# Mutations in a minibinder against KdsC

The target is KdsC, the 3-deoxy-D-manno-octulosonate 8-phosphate phosphatase of a Marinimicrobia bacterium. The site spans helices and loops, where hydrophobic side chains lie among charged and polar ones.

Target sequence: MSKTVEHRLPKIKLLITDVDGVLTDGSIYLGNDGVELKRFSIHDGAAVAFARAAGLKLAVISGRYSPATESRMKELGIDEDCYQGKLNKVKIYDELCQKYDLKDDEVAYIGDDLIDAAVMEKVGIAIAVRDAHPFIKEIAHHCTEAVGGKGAFREAVELILKGQGLYEETLKTIRNRIASKDE

Starting minibinder, 66 residues: HRLSKAERERAIREEAERLAKRGYSAQNIFEIVFEAFRRLTAEEFRLIADLLDELGVDPNQPPIRQ

This is the structural model for those sequences.
């Protein structure tokens, strides 16, 4: 992790994620009658729980619209700031910054493809998944070791929480909740 | 032959519009224009995105087949 990323991580209040190629591996499973399925990682679901427990705000901007994404975001409880079918991601980014009174250096974005480039060049921390487009990896401040749909989003959440000194505290909080419920 | 900023932006818009009218997906339009013009700026990526919104390009619904 570069010293530039280490300096920026404490300022981050919002993590914005793409869906296809970040929360998924970029595959679209097409069946008869136009049914479209997506595969989401359970580990990314745990990462959402960590972010919430730590007070890290989450938002989703997808160029593609999919009912599967809508269902997953509702299941995870992050559907309030889930924007699908948005080709101009900078417009949505600007709206989110206004909504939460955030500066560019308070936002992290994780993406994988050229549609993400304009936002990634604005944010305080731009994160590319390992299998992102070469140009996206070039402009990113950090590249994950995990590929999209295989823990890249979880890695980004952990990077931020560890850089803020919140990861171990958050982990203890979640473990205590689980132990109480198991009783 | 070097294009002015305005000439380059016009060429980018024309190519993106041509591809949109031929039914290419937004993802493929970004990829094809990126390859054709080499190393787009953030402003140029936004130009393409704004154009596709103005043209009503479907983010991911397949064309209605007849």
């Amino acid at each position: 992790m570069s010293k530039t990323v280490e300096h920026r991580l404490p300022k981050i209040k919002l993590l914005i994620t793409d869906v296809d190629g970040v929360l998924t591996d970029g595959s679209i499973y097409l069946g008869n009658d136009g049914v479209e399925l997506k595969r989401f990682s359970i580990h990314d679901g745990a990462a959402v729980a960590f972010a919430r427990a730590a007070g890290l705000k989450l938002a989703v901007i997808s160029g593609r619209y999919s009912p599967a994404t809508e269902s997953r975001m509702k299941e995870l409880g992050i559907d309030e700031d889930c924007y699908q079918g948005k080709l101009n991601k900078v417009k949505i980014y600007d709206e989110l910054c206004q909504k939460y009174d955030l500066k560019d250096d308070e936002v992290a974005y994780i993406g994988d493809d050229l549609i993400d480039a304009a936002v990634m060049e604005k944010v305080g921390i731009a994160i590319a998944v390992r299998d992102a487009h070469p140009f996206i990896k070039e402009i990113a401040h950090h590249c994950t070791e995990a590929v999209g749909g295989k823990g890249a989003f979880r890695e980004a959440v952990e990077l931020i929480l560890k850089g803020q000194g919140l990861y171990e505290e958050t982990l203890k909080t979640i473990r205590n909740r689980i132990a109480s419920k198991d009783e | 032959h070097r294009l002015s900023k305005a000439e380059r932006e016009r060429a980018i818009r024309e190519e993106a519009e041509r591809l949109a009218k031929r039914g290419y997906s937004a993802q493929n339009i970004f990829e094809i224009v990126f390859e054709a013009f080499r190393r787009l700026t953030a402003e140029e990526f936004r130009l393409i995105a704004d154009l596709l919104d103005e043209l009503g390009v479907d983010p991911n619904q397949p064309p209605i087949r007849q």

The binder meets the site with its second and third helices and the loop after each. All structures and outcomes here are predictions from models, and none has been tested by experiment. Each mutant is made from and compared with the working design, the best so far, which at first is the starting sequence.

Mutant 1. Engineered into the working design, F34Y/R39K/L40Y is predicted to loosen binding greatly. Binder Phe34, in helix 2, originally rests against target Leu114, His133 and Phe135. In the following binder loop, Arg39 pairs with target Glu138 and Leu40 grazes target Phe135. The mutant cannot be placed reliably, so its contacts are unknown. Tyrosine hydroxyls may suit this largely nonpolar patch poorly, but no single mutation can be blamed. All three are dropped.

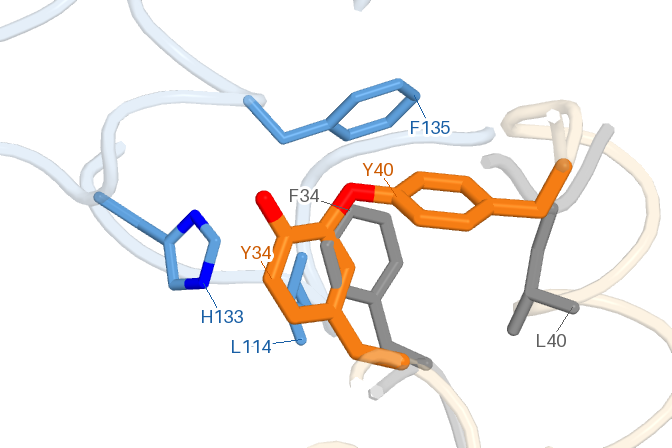
F34Y and L40Y beside target Leu114, His133 and Phe135, with old side chains gray, new ones orange and target residues blue. Throughout, dashed lines are the polar contacts of just the one model drawn; the text counts only contacts that most of the models share.

Mutant 2. Following Q27K, predicted affinity increases over the working design. Binder Gln27, in helix 2, hydrogen-bonds to target Asp113, whereas lysine makes a salt bridge with it. Binder Phe30 also gains contact with target Leu114. Meeting the carboxylate with a positive charge probably explains the gain, and Q27K is kept.

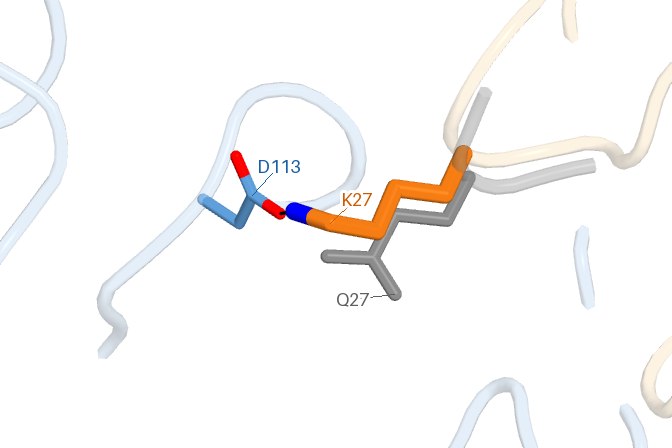
Q27K beside target Asp113.

Mutant 3. R46F/V57A/P59L weakens modelled affinity. In helix 3, binder Phe46 keeps the arginine's contact with target Val90 and adds target Asn88 and Lys91. In the binder's last loop, however, Ala57 only brushes target Leu87, which valine lay against, and Leu59 gives up the proline's packing on target Gly85 and Leu87. These losses may outweigh the additions, including a salt bridge from binder Asp50 to target Lys91. The set is discarded.

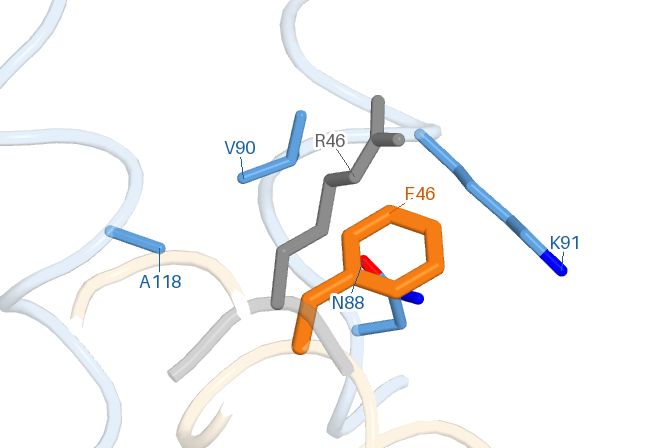
R46F with target Asn88, Val90, Lys91 and Ala118.

Mutant 4. Consider F45Y/V57G, which is expected to worsen binding. Binder Phe45, in helix 3, sits among target Leu114, Ala117, Ala118 and Phe135, while binder Val57 covers target Leu87. No dependable arrangement emerges for the mutant. Burying a hydroxyl and removing a hydrophobic loop side chain could each be costly. Neither is kept.

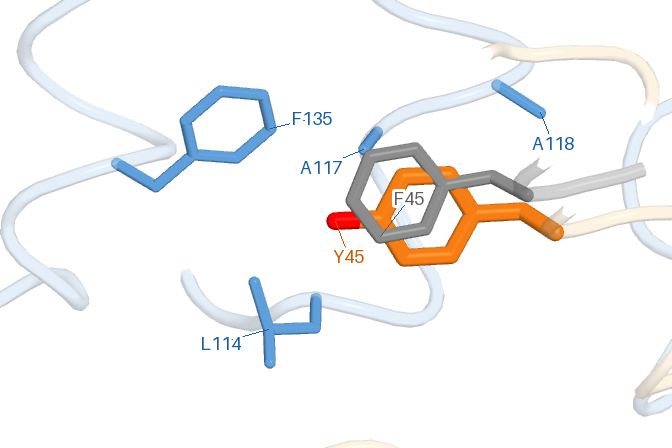
F45Y with target Leu114, Ala117, Ala118 and Phe135.

Mutant 5. The E9K/A36E mutant is predicted to be a better binder than the working design. Binder positions 9, in helix 1, and 36, in helix 2, make no persistent target contact before or after, so contacts do not explain the gain. Both mutations carry forward.

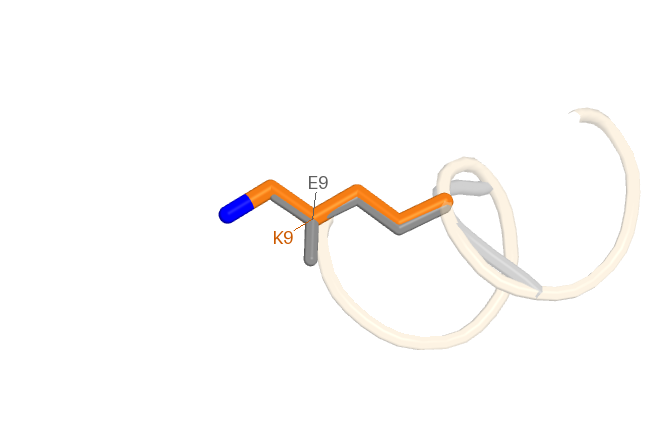
E9K, with no target residue near enough to draw.

Mutant 6. N28D/R46V/P59D is compared with the working design, and its computed binding is better. Binder Val46 keeps the contact with target Val90, shedding both the arginine's salt bridge to target Asp94 and its possible repulsion from target Lys122. Binder Asp59 lies against target Gly63, Arg64 and Leu87, though near the like charge of target Asp20. Binder position 28 stays out of contact. Elsewhere, binder Glu31 gains a hydrogen bond to target His133 and binder Ala49 reaches target Leu87, while binder Val57 and Asn60 lose contacts. The benefit may come from this broader resettling, and all three are kept.

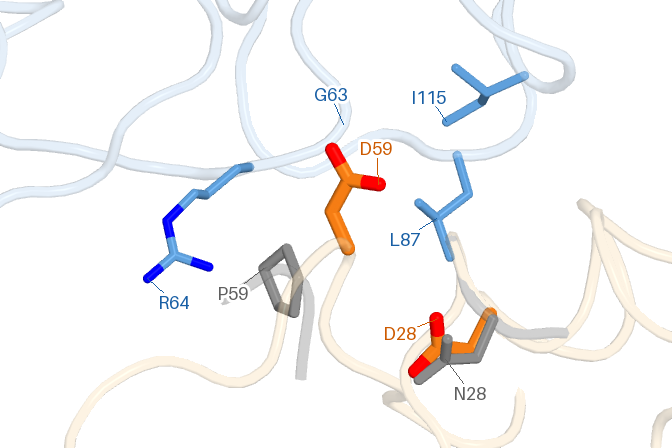
P59D and N28D with target Gly63, Arg64, Leu87 and Ile115, the old binder overlaid on the new pose.

Mutant 7. Introduced into the working design, N60D roughly preserves predicted binding. Asn60, in the binder's last loop, only skims target Asp20, Ile28 and Arg64, whereas aspartate forms a salt bridge with that arginine. The cost of taking water away from the charges may cancel the benefit. N60D is not adopted.

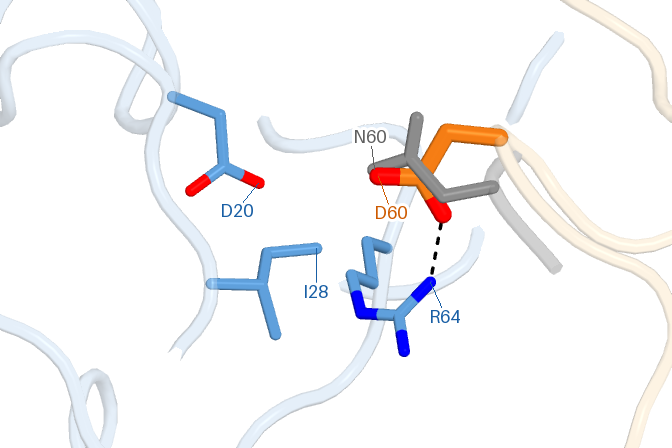
N60D with target Asp20, Ile28 and Arg64.

Mutant 8. R10A/D58P/D59L improves modelled affinity. Binder Leu59 keeps the packing on target Gly63 and Leu87, loses that on target Arg64, and removes a negative charge near target Asp20. Binder positions 10 and 58 have no lasting target contact either way. Relief of repulsion is plausible, but Leu59 is not tested alone and also appears, with different partners, in the unsuccessful mutant 3. All three carry forward.

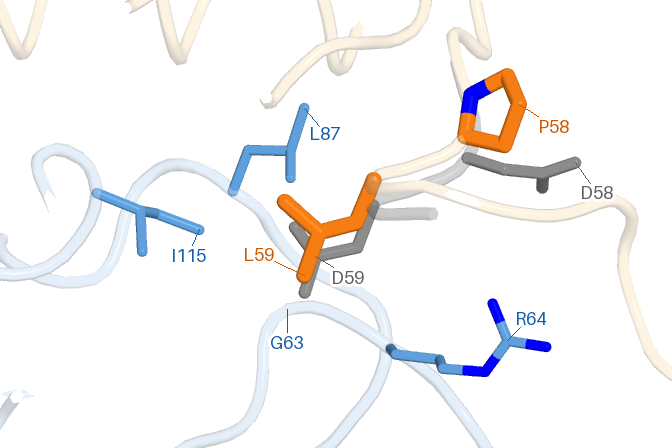
D59L and D58P with target Gly63, Arg64, Leu87 and Ile115.

Mutant 9. Consider A26K/E31Q/V46Y, which is expected to worsen binding severely. Binder Ala26, in helix 2, and Val46 touch target Leu87 and Val90 respectively, and binder Glu31 hydrogen-bonds to target His133 despite lying near target Asp113. The mutant has no trustworthy placement. Larger, more polar residues may fit the two hydrophobic contacts badly, masking any benefit from neutralizing the glutamate. The working design stands.

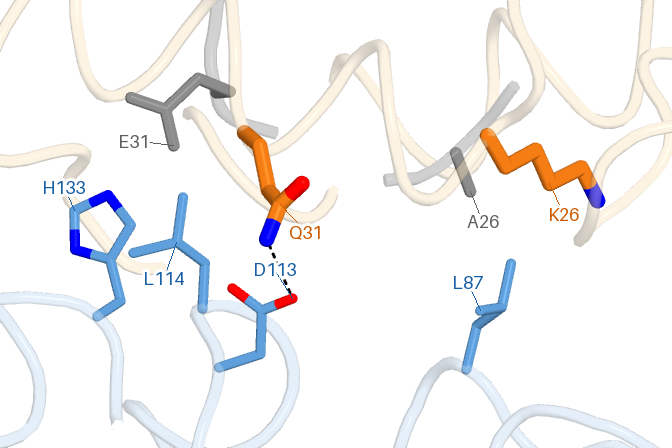
E31Q and A26K with target Leu87, Asp113, Leu114 and His133.

Mutant 10. The K5P/N60D/I64P mutant is predicted to bind about as well as the working design. Binder Asn60 by now hydrogen-bonds to target Arg64, while the aspartate here merely grazes target Ile28 and Arg64, suggesting that the bond matters little. Binder positions 5 and 64 remain off the interface. Nothing is kept.

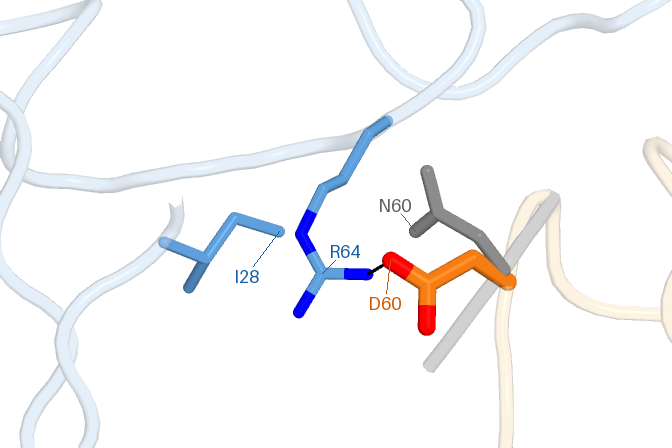
N60D with target Ile28 and Arg64.

Mutant 11. F45K/L59F is set against the working design, and its computed binding is far worse. Binder Lys45 gains a salt bridge to target Glu121 but loses target Leu114, and binder Arg39 and Ala42 lose their contacts too. Binder Phe59 adds packing on target Arg64 and Ile115. A charge in the hydrophobic patch is a likely cause, although the bulkier loop residue may contribute. Both are dropped.

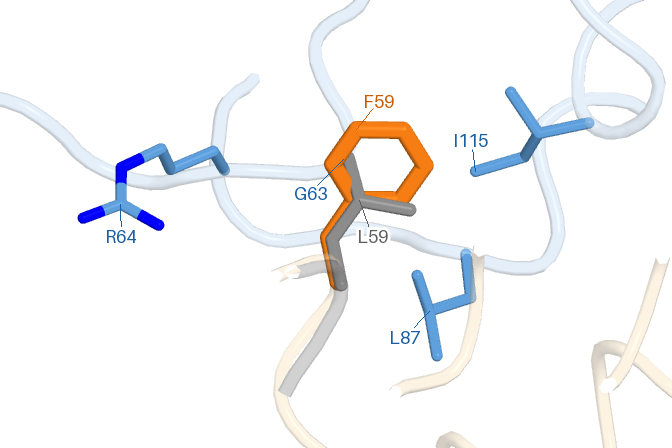
L59F with target Gly63, Arg64, Leu87 and Ile115.

Mutant 12. Built into the working design, R39G/N60D/R65D leaves predicted binding about the same. Binder Gly39 forfeits the arginine's packing on target Phe135 and salt bridge to target Glu138, while binder Asp60 pairs with target Arg64. Binder position 65 makes no stable contact. Either the loss and gain offset each other or these loop contacts count for little. The set is not adopted.

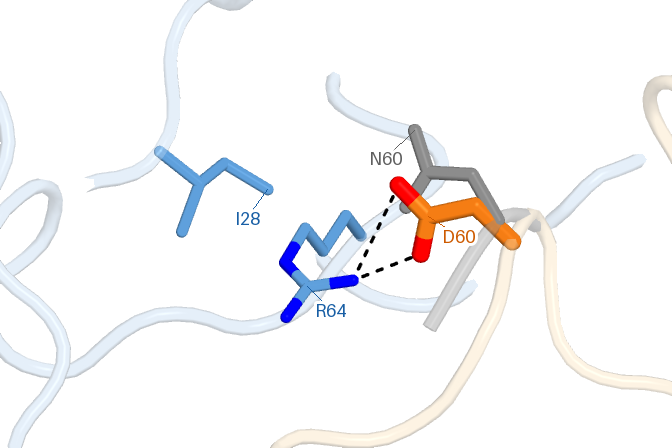
N60D beside target Ile28 and Arg64.

Mutant 13. Following L40V/L52F/D53E, predicted affinity decreases sharply. In helix 3, binder Phe52 still touches target Leu87, and binder Glu53 retains hydrogen bonds to the backbone of target Leu87 and Asn88 but loses target Lys86. Binder position 40 remains marginal. Elsewhere, binder Ala26 leaves target Leu87, and binder Arg39 and Phe45 leave target Phe135. The larger helix 3 side chains may be pushing the binder out of position. All are discarded.

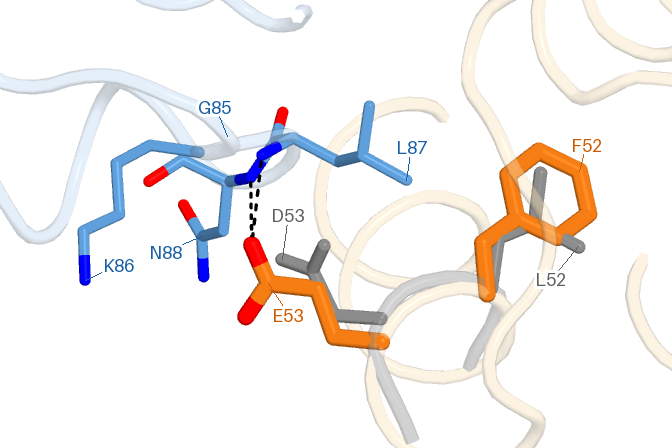
D53E and L52F with target Gly85, Lys86, Leu87 and Asn88.

Mutant 14. L52I/I64Q greatly weakens modelled affinity. Binder Ile52 contacts target Leu87 as leucine does, binder position 64 stays off the interface, and only the contact of binder Asp53 with target Lys86 disappears. That hardly explains so large a drop, though beta-branched isoleucine may sit less well in the helix. Neither is kept.

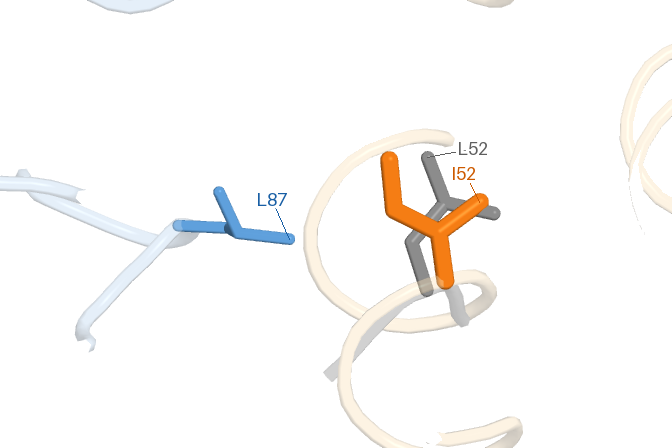
L52I beside target Leu87.

Mutant 15. Consider E15R/L47V, which is expected to leave binding much as it is. Neither binder position 15, in helix 1, nor 47, in helix 3, steadily touches the target before or after, which fits the neutral result. The working design is unchanged.

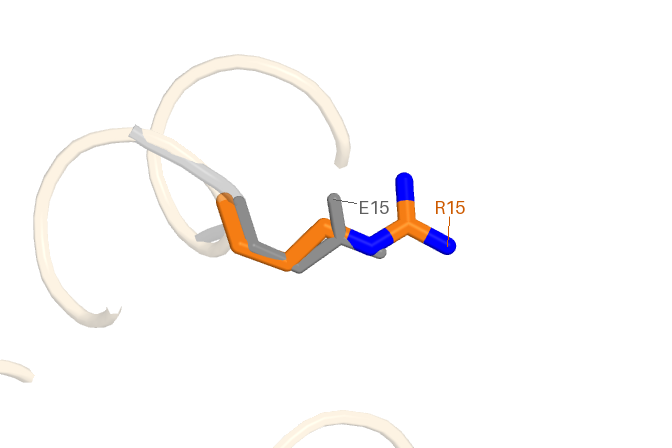
E15R, with no target residue near enough to draw.

The best design overall is mutant 8, which carries E9K/R10A/Q27K/N28D/A36E/R46V/D58P/P59L relative to the start. It is predicted to bind far better than the starting design, and its interface is modelled with confidence.

Final sequence: HRLSKAERKAAIREEAERLAKRGYSAKDIFEIVFEEFRRLTAEEFVLIADLLDELGVPLNQPPIRQ

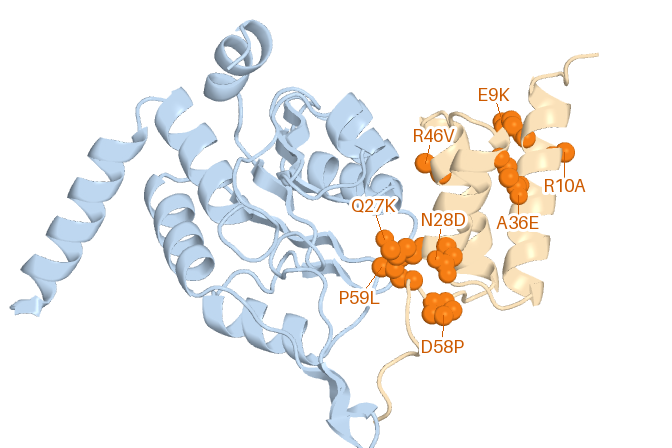
The final complex, with the target pale blue, the binder pale orange and side chains that differ from the start as orange spheres.

The predictions favor a binder that covers two hydrophobic areas. Binder Phe30, Phe34 and Phe45 lie over the patch around target Leu114, Ile115, Ala117 and Phe135, with binder Ala42 on target Ala118. Binder Ala26, Ala49, Leu52 and Leu59 surround target Leu87, and binder Val46 meets target Val90. Among polar contacts, lysine at binder position 27, opposite target Asp113, is the only gain shown by a single mutation. Binder Asp50 and Asp53 add hydrogen bonds to the target loop holding Leu87 and Asn88, whereas a salt bridge from binder position 60 brings no clear benefit.

The predictions disfavor tyrosine at binder positions 34 and 45, lysine at 26 and 45, aromatics at 46, and replacing Leu52 or Asp53 even with similar residues. Each of these warnings rests on combined mutations, so the individual causes remain inferences.